# Binder helices 2 and 4 against an STAS/SEC14 domain

The target is the STAS/SEC14 domain-containing protein from a Betaproteobacteria bacterium.

Target sequence: MRYKFTMIHDCLRAELVGRESVDETQEFIRAVAAQAQKTRCPRILVWVRRSRPIFKVEQYRISEYFKQLAANREVRVALLADSEEVRAAHEYIEVLARQQGANVRAFREEPPALEWLKAPVLQSQEKR

Starting binder: SLRAAIEAGNLTVETIDRVFDQMPRVLLELRRAGEGDRRIRARFRAKLAEMKLLIDQFARSDDPEIQAEYRELKLFHDFVRDRYFAQ

Predicted complex (target, then binder):
């Protein structure tokens, strides 16, 4: 697994490559949270490449991260994938995040994701 | 198949892992079908019913490992039911 961060259009772009395990997933999520805090950027774009789809959300303890995101409603996370399988998993994650009040959305392409991340709060309604 | 595993009494963690290995394809087919393809939806409604049978049998297990895995399967089952079949 490798990952890197760049700032693009006032968004924190996190590229993730080759993620497979629970430990790798938790390391990456902690790294994203630390970088977002360091940059004070509430607009996070995650681009997941060549990675295993996540459907076992309790094994990955992802619900705890949804609670942290829900406590800070200004934070938005957009998820991009390079495969249909990971994109389907992102759609599942989006639904579970919304049930806990976390602003996480799945996208097919980067331009719509950036548009959503930068939209004013009044135009960026909660997904149900 | 999941029904064959149920009928054989082979209700192990590996049974649940096989379901999750198949889930990307199942979910992609449902997404393509949407609400307009009755044949594909009927096939996956039957698959959902098979998952329910497995969930119900695993919920009775004393084994902590099976209990953890059944909760994963239940979360996914409820998502598919609510997203695609709740009407």
């Amino acid at each position: 697994m490798r990952y890197k961060f760049t700032m693009i259009h006032d968004c924190l772009r996190a590229e993730l490559v080759g993620r497979e395990s629970v430990d790798e997933t938790q390391e990456f999520i902690r790294a994203v949270a630390a970088q977002a805090q360091k940059t004070r950027c509430p607009r996070i774009l995650v681009w997941v490449r060549r990675s295993r789809p996540i459907f076992k959300v309790e094994q990955y303890r992802i619900s705890e991260y949804f609670k942290q995101l829900a406590a800070n409603r200004e934070v938005r996370v957009a998820l991009l994938a390079d495969s249909e399988e990971v994109r389907a998993a992102h759609e599942y994650i989006e639904v579970l995040a919304r049930q806990q009040g976390a602003n996480v959305r799945a996208f097919r392409e980067e331009p719509p994701a950036l548009e959503w991340l930068k939209a004013p709060v009044l135009q960026s309604q909660e997904k149900r | 198949s999941l029904r064959a595993a149920i009928e054989a009494g082979n209700l192990t963690v590996e049974t649940i892992d096989r379901v999750f290995d198949q889930m990307p394809r199942v979910l992609l087919e449902l997404r393509r079908a949407g609400e307009g393809d009755r044949r594909i939806r009927a096939r996956f409604r039957a698959k959902l019913a098979e998952m329910k049978l497995l969930i119900d049998q695993f919920a009775r297990s004393d084994d902590p490992e099976i209990q953890a895995e059944y909760r994963e399967l239940k979360l996914f089952h409820d998502f598919v039911r609510d997203r695609y079949f709740a009407q």

The poses and the better-or-worse calls below all come from a structure prediction model's scoring of the interface, and no experiment has confirmed any of them.

## Binder helix 4, positions 72 to 79

Were the binder to take on F76W and F79K, both in helix 4, the predicted result would be a loss of binding. The template has no trustworthy predicted pose at this stage, and neither does the variant, so there are no dependable contacts to compare. K79 does swap an aromatic ring for a positive charge, which may cost something if that face meets a nonpolar surface. The template stays as it was.

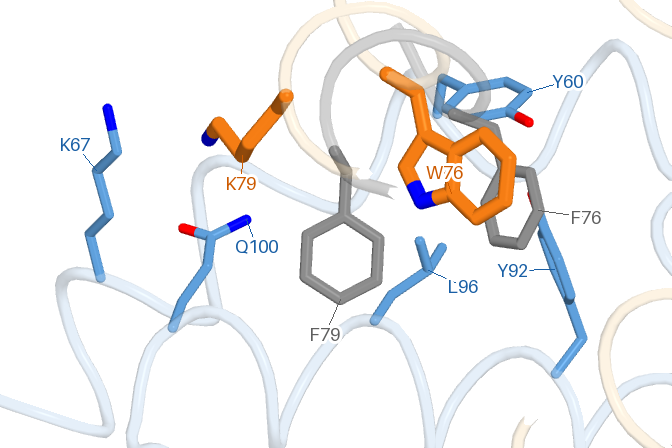
Close-up of F76W and F79K, old binder laid onto the new pose, with old side chains gray, new ones orange and target residues Y60, K67, Y92, L96 and Q100 blue. Dashes in these pictures mark polar contacts in a single prediction; the text follows the consensus of the predictions, so the two can differ.

Assuming the binder acquires E72K and L75R, also in helix 4, the complex with the target is predicted to be less stable. Again the model settles on no reliable placement before or after, so contacts can't explain the drop. What is certain is the chemistry: K72 reverses a negative charge and R75 replaces a nonpolar side chain with a positive one. That shift in charge is a possible cause, no more. Neither mutation is kept.

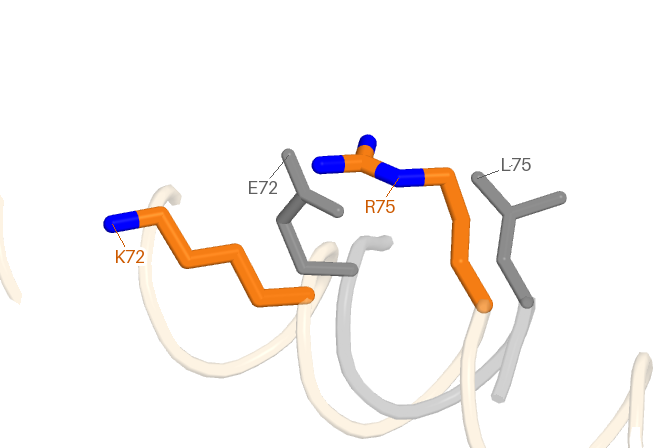
Close-up of E72K and L75R, old binder laid onto the new pose, with no target residue close enough to be drawn.

## Position 57 in binder helix 3

Owing to Q57L, the complex strengthens greatly in the prediction. The model now commits to a pose, yet L57 itself has no lasting contact with the target. The contacts therefore don't explain the gain. My guess is that a nonpolar side chain here helps the binder's own fold, which would act on the interface only indirectly. Q57L joins the template.

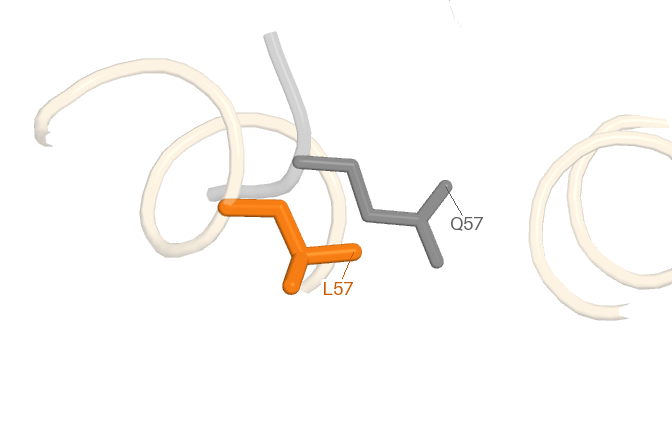
Close-up of Q57L, with no target residue close enough to be drawn.

## Positions 27 and 76, around target F55

I'd call the pair L27M and F76Y a loser for binding the target, and by a wide margin in the prediction. In the template, the binder's L27 (helix 2) rests against target F55 and A88. F76 (helix 4) sits against F55 and Y92, and its backbone also hydrogen-bonds to Y92. The variant has no reliable pose, so all of that drops out of view. Both swaps are mild, and the contacts don't show which one does the damage. The template is unchanged.

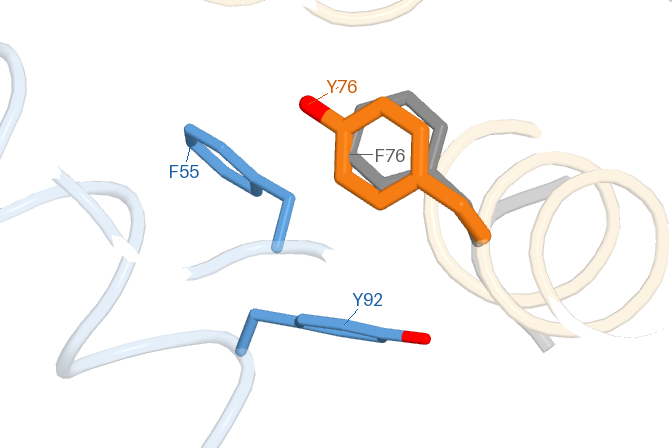
Close-up of F76Y, with target residues F55 and Y92.

Were the binder to take on L27P, E69S, E72A and F79M together, the predicted result would be a large loss of binding. Before the change, L27 touches F55 and A88, E69 forms a salt bridge with target K56, and F79 lies against E91, Y92 and V95. E72 contacts K56 and E58, and its side chain hydrogen-bonds to the backbone of V57, E58 and Q59. Afterward no dependable pose is left. Removing two negative charges near the positive K56 is a plausible contributor, but four mutations at once can't be separated. None is kept.

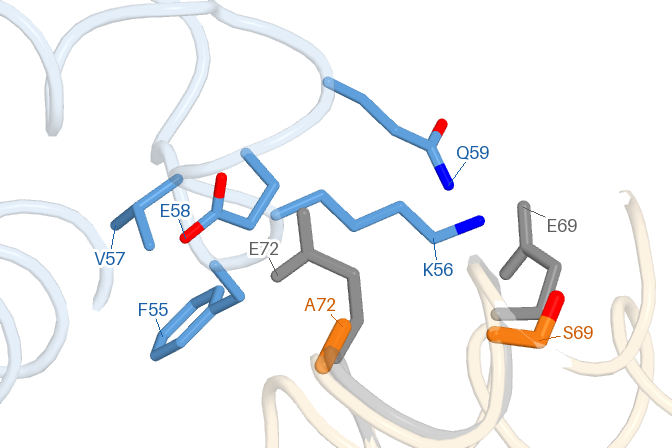
Close-up of E72A and E69S, the variant laid onto the earlier design's pose, with target residues F55, K56, V57, E58 and Q59.

Assuming the binder acquires L27V alone, the complex with the target is predicted to be less stable. This one isolates the position. L27 leans on both F55 and A88, whereas V27 loses F55 and only grazes A88. L75 in helix 4 picks up a contact with target E58, but that doesn't rescue the variant. The likely reason is size: valine is shorter and fills less space. L27 stays.

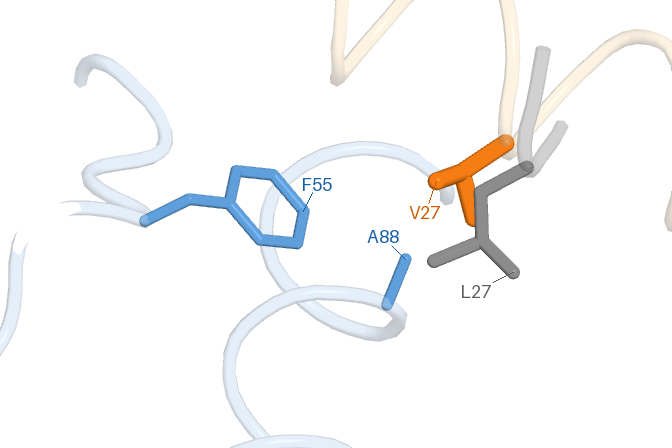
Close-up of L27V, with target residues F55 and A88.

## Binder helix 4 beside target K56, Y92 and L96

Owing to I40V and L75N, the complex strengthens in the prediction. I40 is in helix 3 and has no steady contact with the target in either form. At position 75 in helix 4, the leucine has only marginal contact with V57, E58, Y92 and L96, while N75 settles more firmly against Y92 and L96. Asparagine's polarity may suit a spot where leucine was never well buried, although I40V could share the credit. Both mutations are carried forward.

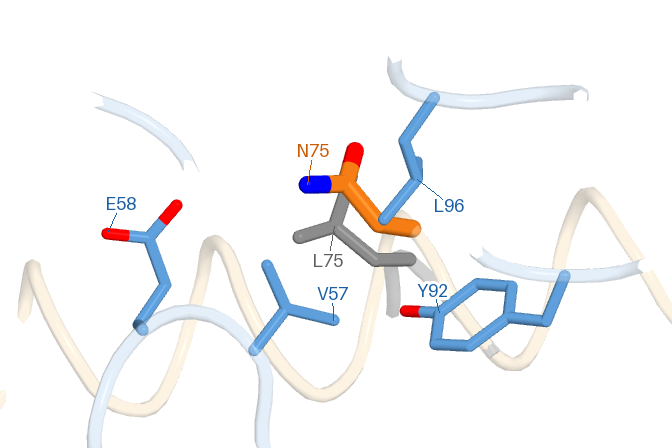
Close-up of L75N, with target residues V57, E58, Y92 and L96.

I'd call L53I with E72D a winner for binding the target, as far as the prediction goes. Position 53, in helix 3, has no steady target contact before or after. D72 keeps what E72 had, namely contact with K56 and E58 and side-chain hydrogen bonds to the backbone of V57, E58 and Q59, and adds a bond to the Q59 side of the interface. Nearby, E69 now touches Q59, and R71 touches E58 and pairs with its charge. Aspartate keeps the negative charge on a shorter side chain, which seems to fit here. Both mutations join the template.

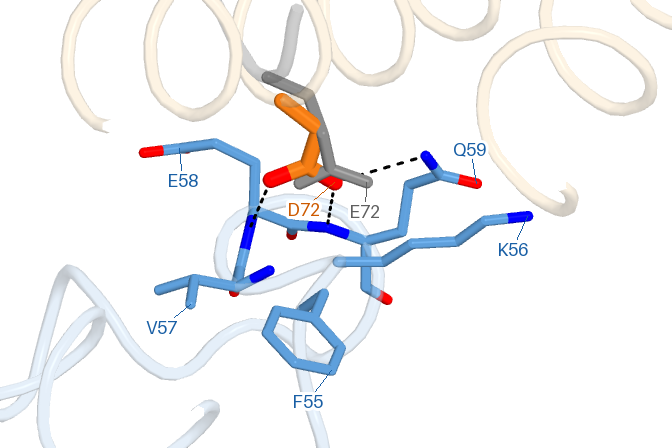
Close-up of E72D, with target residues F55, K56, V57, E58 and Q59.

Were the binder to take on N75S and F76V, the predicted result would be a large loss of binding. In the template N75 touches target L96, and F76 covers F55 and Y92 while its backbone hydrogen-bonds to Y92. The variant has no trustworthy pose. Valine is much smaller than phenylalanine and probably covers too little of F55 and Y92, but N75S changes at the same time, so the blame is shared. The template keeps N75 and F76.

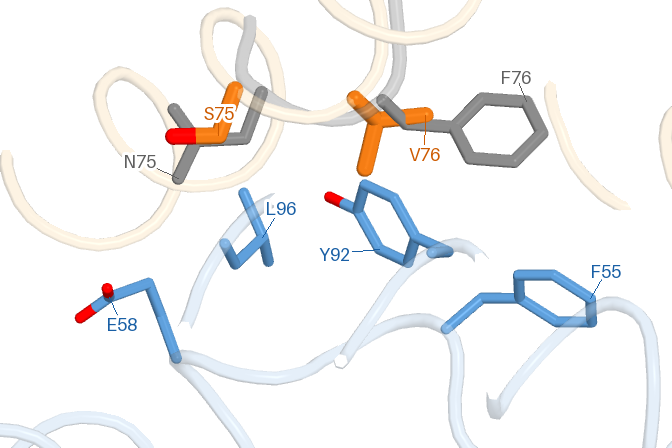
Close-up of F76V and N75S, the variant laid onto the earlier design's pose, with target residues F55, E58, Y92 and L96.

## Binder positions 71 and 72, near target E58

Assuming the binder acquires R71L alone, the complex with the target is predicted to be about as stable as before. R71 both touches target E58 and forms a salt bridge with it. L71 gives up the charge pairing and keeps the touch. That suggests the salt bridge adds little here in the model's view. The template keeps R71 for now.

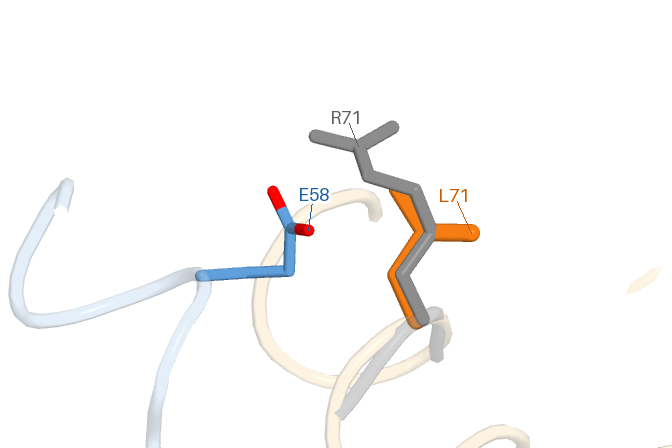
Close-up of R71L, with target residue E58.

Owing to F20H, Y70R and R71L, the complex stays about as strong as before in the prediction. F20, in helix 2, lies against target F55 and K56, while H20 keeps only K56. Position 70 has no steady target contact in either form, and L71 again holds on to E58 without the salt bridge. Elsewhere, L27 gains contact with A88 and D72 with V57, which may offset the lost contact at F55. None of the three is carried forward.

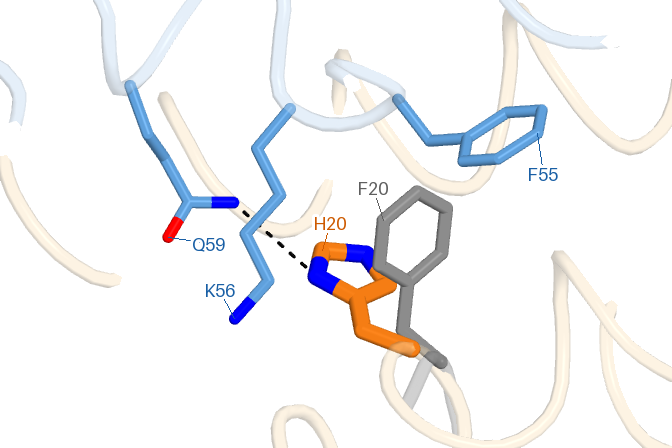
Close-up of F20H, with target residues F55, K56 and Q59.

I'd call R31E with D72N a loser for binding the target in the prediction. R31, in helix 2, forms salt bridges with target E84 and E91 and rests on A88. E31 sits near those same acids with a matching charge, though it pairs with R87 and R108 instead. N72 keeps most of D72's contacts but loses the hydrogen bond to the Q59 backbone. Repulsion between E31 and the target's glutamates is a reasonable suspect, but D72N can't be cleared. Neither is kept.

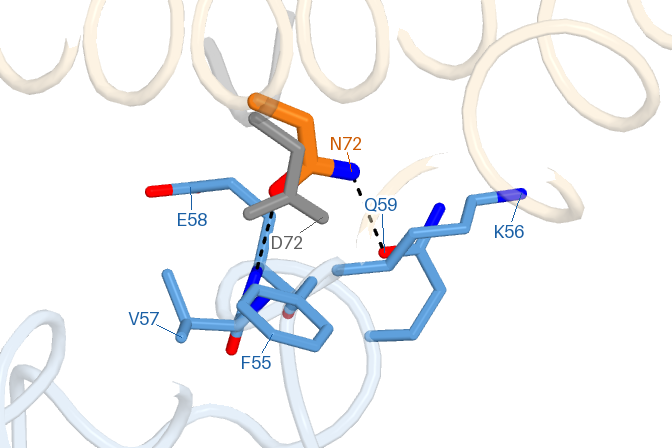
Close-up of D72N, with target residues F55, K56, V57, E58 and Q59.

## Binder helix 2, and position 68 across from it

Were the binder to take on D17S, P24V and A68I, the predicted result would be an improvement in binding. In helix 2, S17 trades D17's salt bridge with target K56 for a hydrogen bond, and V24 stays against F55 as P24 did. In helix 4, A68 only brushes E58 and Q59, while I68 sits firmly on both. Some neighbors lose contacts, including L27 with F55. The larger nonpolar side chain at 68 is the clearest local gain, but the credit belongs to the set. All three are carried forward.

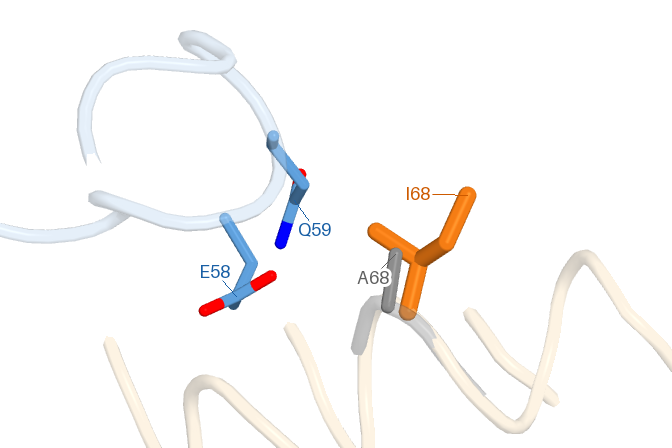
Close-up of A68I, with target residues E58 and Q59.

Assuming the binder acquires A4G and F20H, the complex with the target is predicted to be about as stable as before. Position 4, in helix 1, has no steady target contact either way. H20 gives up F20's contact with F55 but stays on K56, and its side chain hydrogen-bonds to the backbone of F55. That polar bond may make up for the lost ring contact. The template stays as it was.

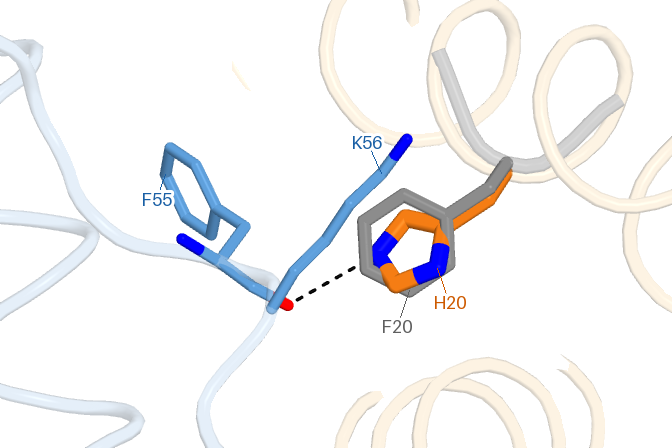
Close-up of F20H, with target residues F55 and K56.

Owing to F20H, R31Y, R71L and F76L, the complex strengthens in the prediction. H20 touches F55 and K56 and hydrogen-bonds to the F55 backbone. L71 stays on E58 without its salt bridge. L76 keeps F76's contacts with F55 and Y92, including the backbone bond to Y92. The biggest local change is at 31: R31 paired with E84 and E91 but sat close to the like-charged R108, while Y31 lies against E84, R87, A88 and E91 and hydrogen-bonds to E91 and R108. An uncharged ring that can also hydrogen-bond plausibly suits this mixed-charge patch. Still, no variant tests R31Y alone. All four join the template.

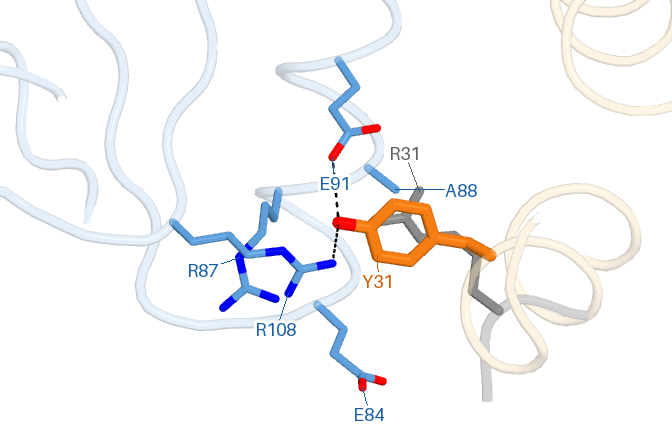
Close-up of R31Y, with target residues E84, R87, A88, E91 and R108.

I'd call R32H neutral for binding the target, again as a prediction. R32, in helix 2, forms salt bridges with target E84 and E85, and H32 has no steady contact with the target at all. Losing them without a penalty suggests that these charge pairs carry little weight in the model. The template keeps R32.

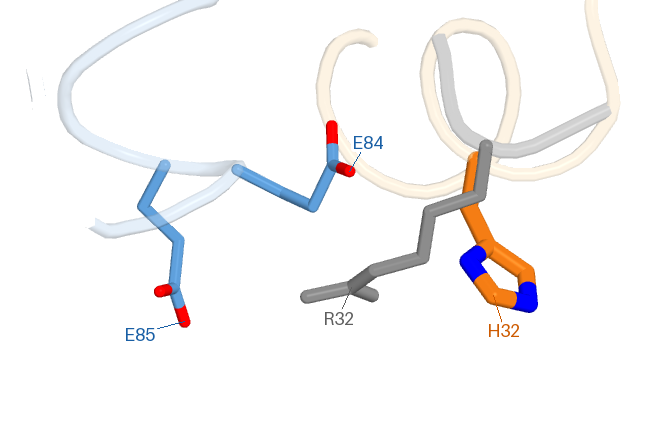
Close-up of R32H, with target residues E84 and E85.

Were the binder to take on H20Y, V24K, Y31W and F79N, the predicted result would be a large loss of binding. The template has H20 and V24 on F55, Y31 on the E84 to E91 stretch with its bonds to E91 and R108, and F79 on E91, Y92 and V95. The variant has no dependable pose. K24 and N79 both put polar groups where nonpolar side chains met the target, a likely problem, but the four mutations can't be told apart. None is kept.

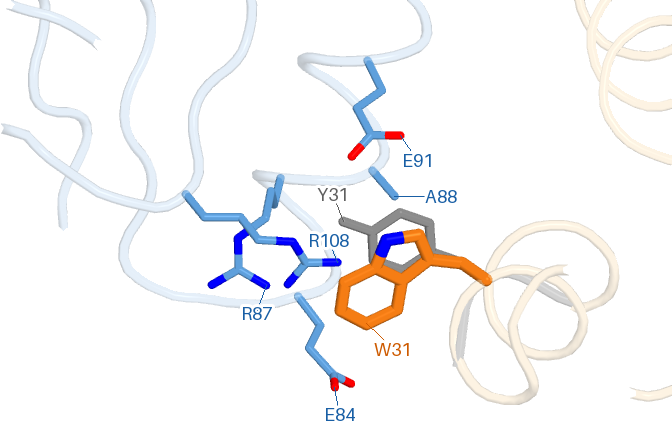
Close-up of Y31W, the variant laid onto the earlier design's pose, with target residues E84, R87, A88, E91 and R108.

## The best design

The best design is the template that took on F20H, R31Y, R71L and F76L, with the earlier gains underneath. It is predicted to be far better than the starting binder, and its modelled interface is confident.

Best binder: SLRAAIEAGNLTVETISRVHDQMVRVLLELYRAGEGDRRVRARFRAKLAEMKILIDLFARSDDPEIQIEYLDLKNLHDFVRDRYFAQ

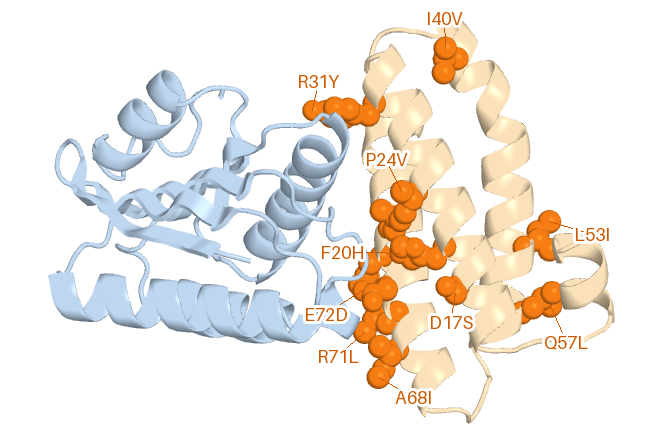
The whole final complex, target pale blue and binder pale orange, with side chains that differ from the start shown as orange spheres.

## What this target wants from a binder

The predictions favor a binder that lays helices 2 and 4 across F55 to Q59 and the E84 to L96 stretch of the target.

On helix 2, keep leucine at 27, since shortening it to valine costs binding on its own. Position 24 takes a small nonpolar side chain against F55. Position 20 tolerates phenylalanine or histidine. Tyrosine looks good at 31, amid E84, R87, A88, E91 and R108, though it was only tested alongside other mutations. A glutamate there came with a loss, also in company.

On helix 4, position 72 wants a negative charge. Glutamate and aspartate both work, while lysine, alanine and asparagine all appear in losing variants, each with partners. An acid at 69 pairs with K56, and isoleucine at 68 adds cover over E58 and Q59. Position 76 accepts phenylalanine or leucine against F55 and Y92. Tryptophan, tyrosine and valine appear only in losing combinations. Phenylalanine at 79 is worth leaving alone, as every variant that changed it did worse, though never by that mutation alone.

Salt bridges at the edge look optional: R71 and R32 can each lose theirs at no predicted cost. Finally, don't ignore positions away from the target. Q57L touches nothing there, yet it brings one of the largest predicted gains.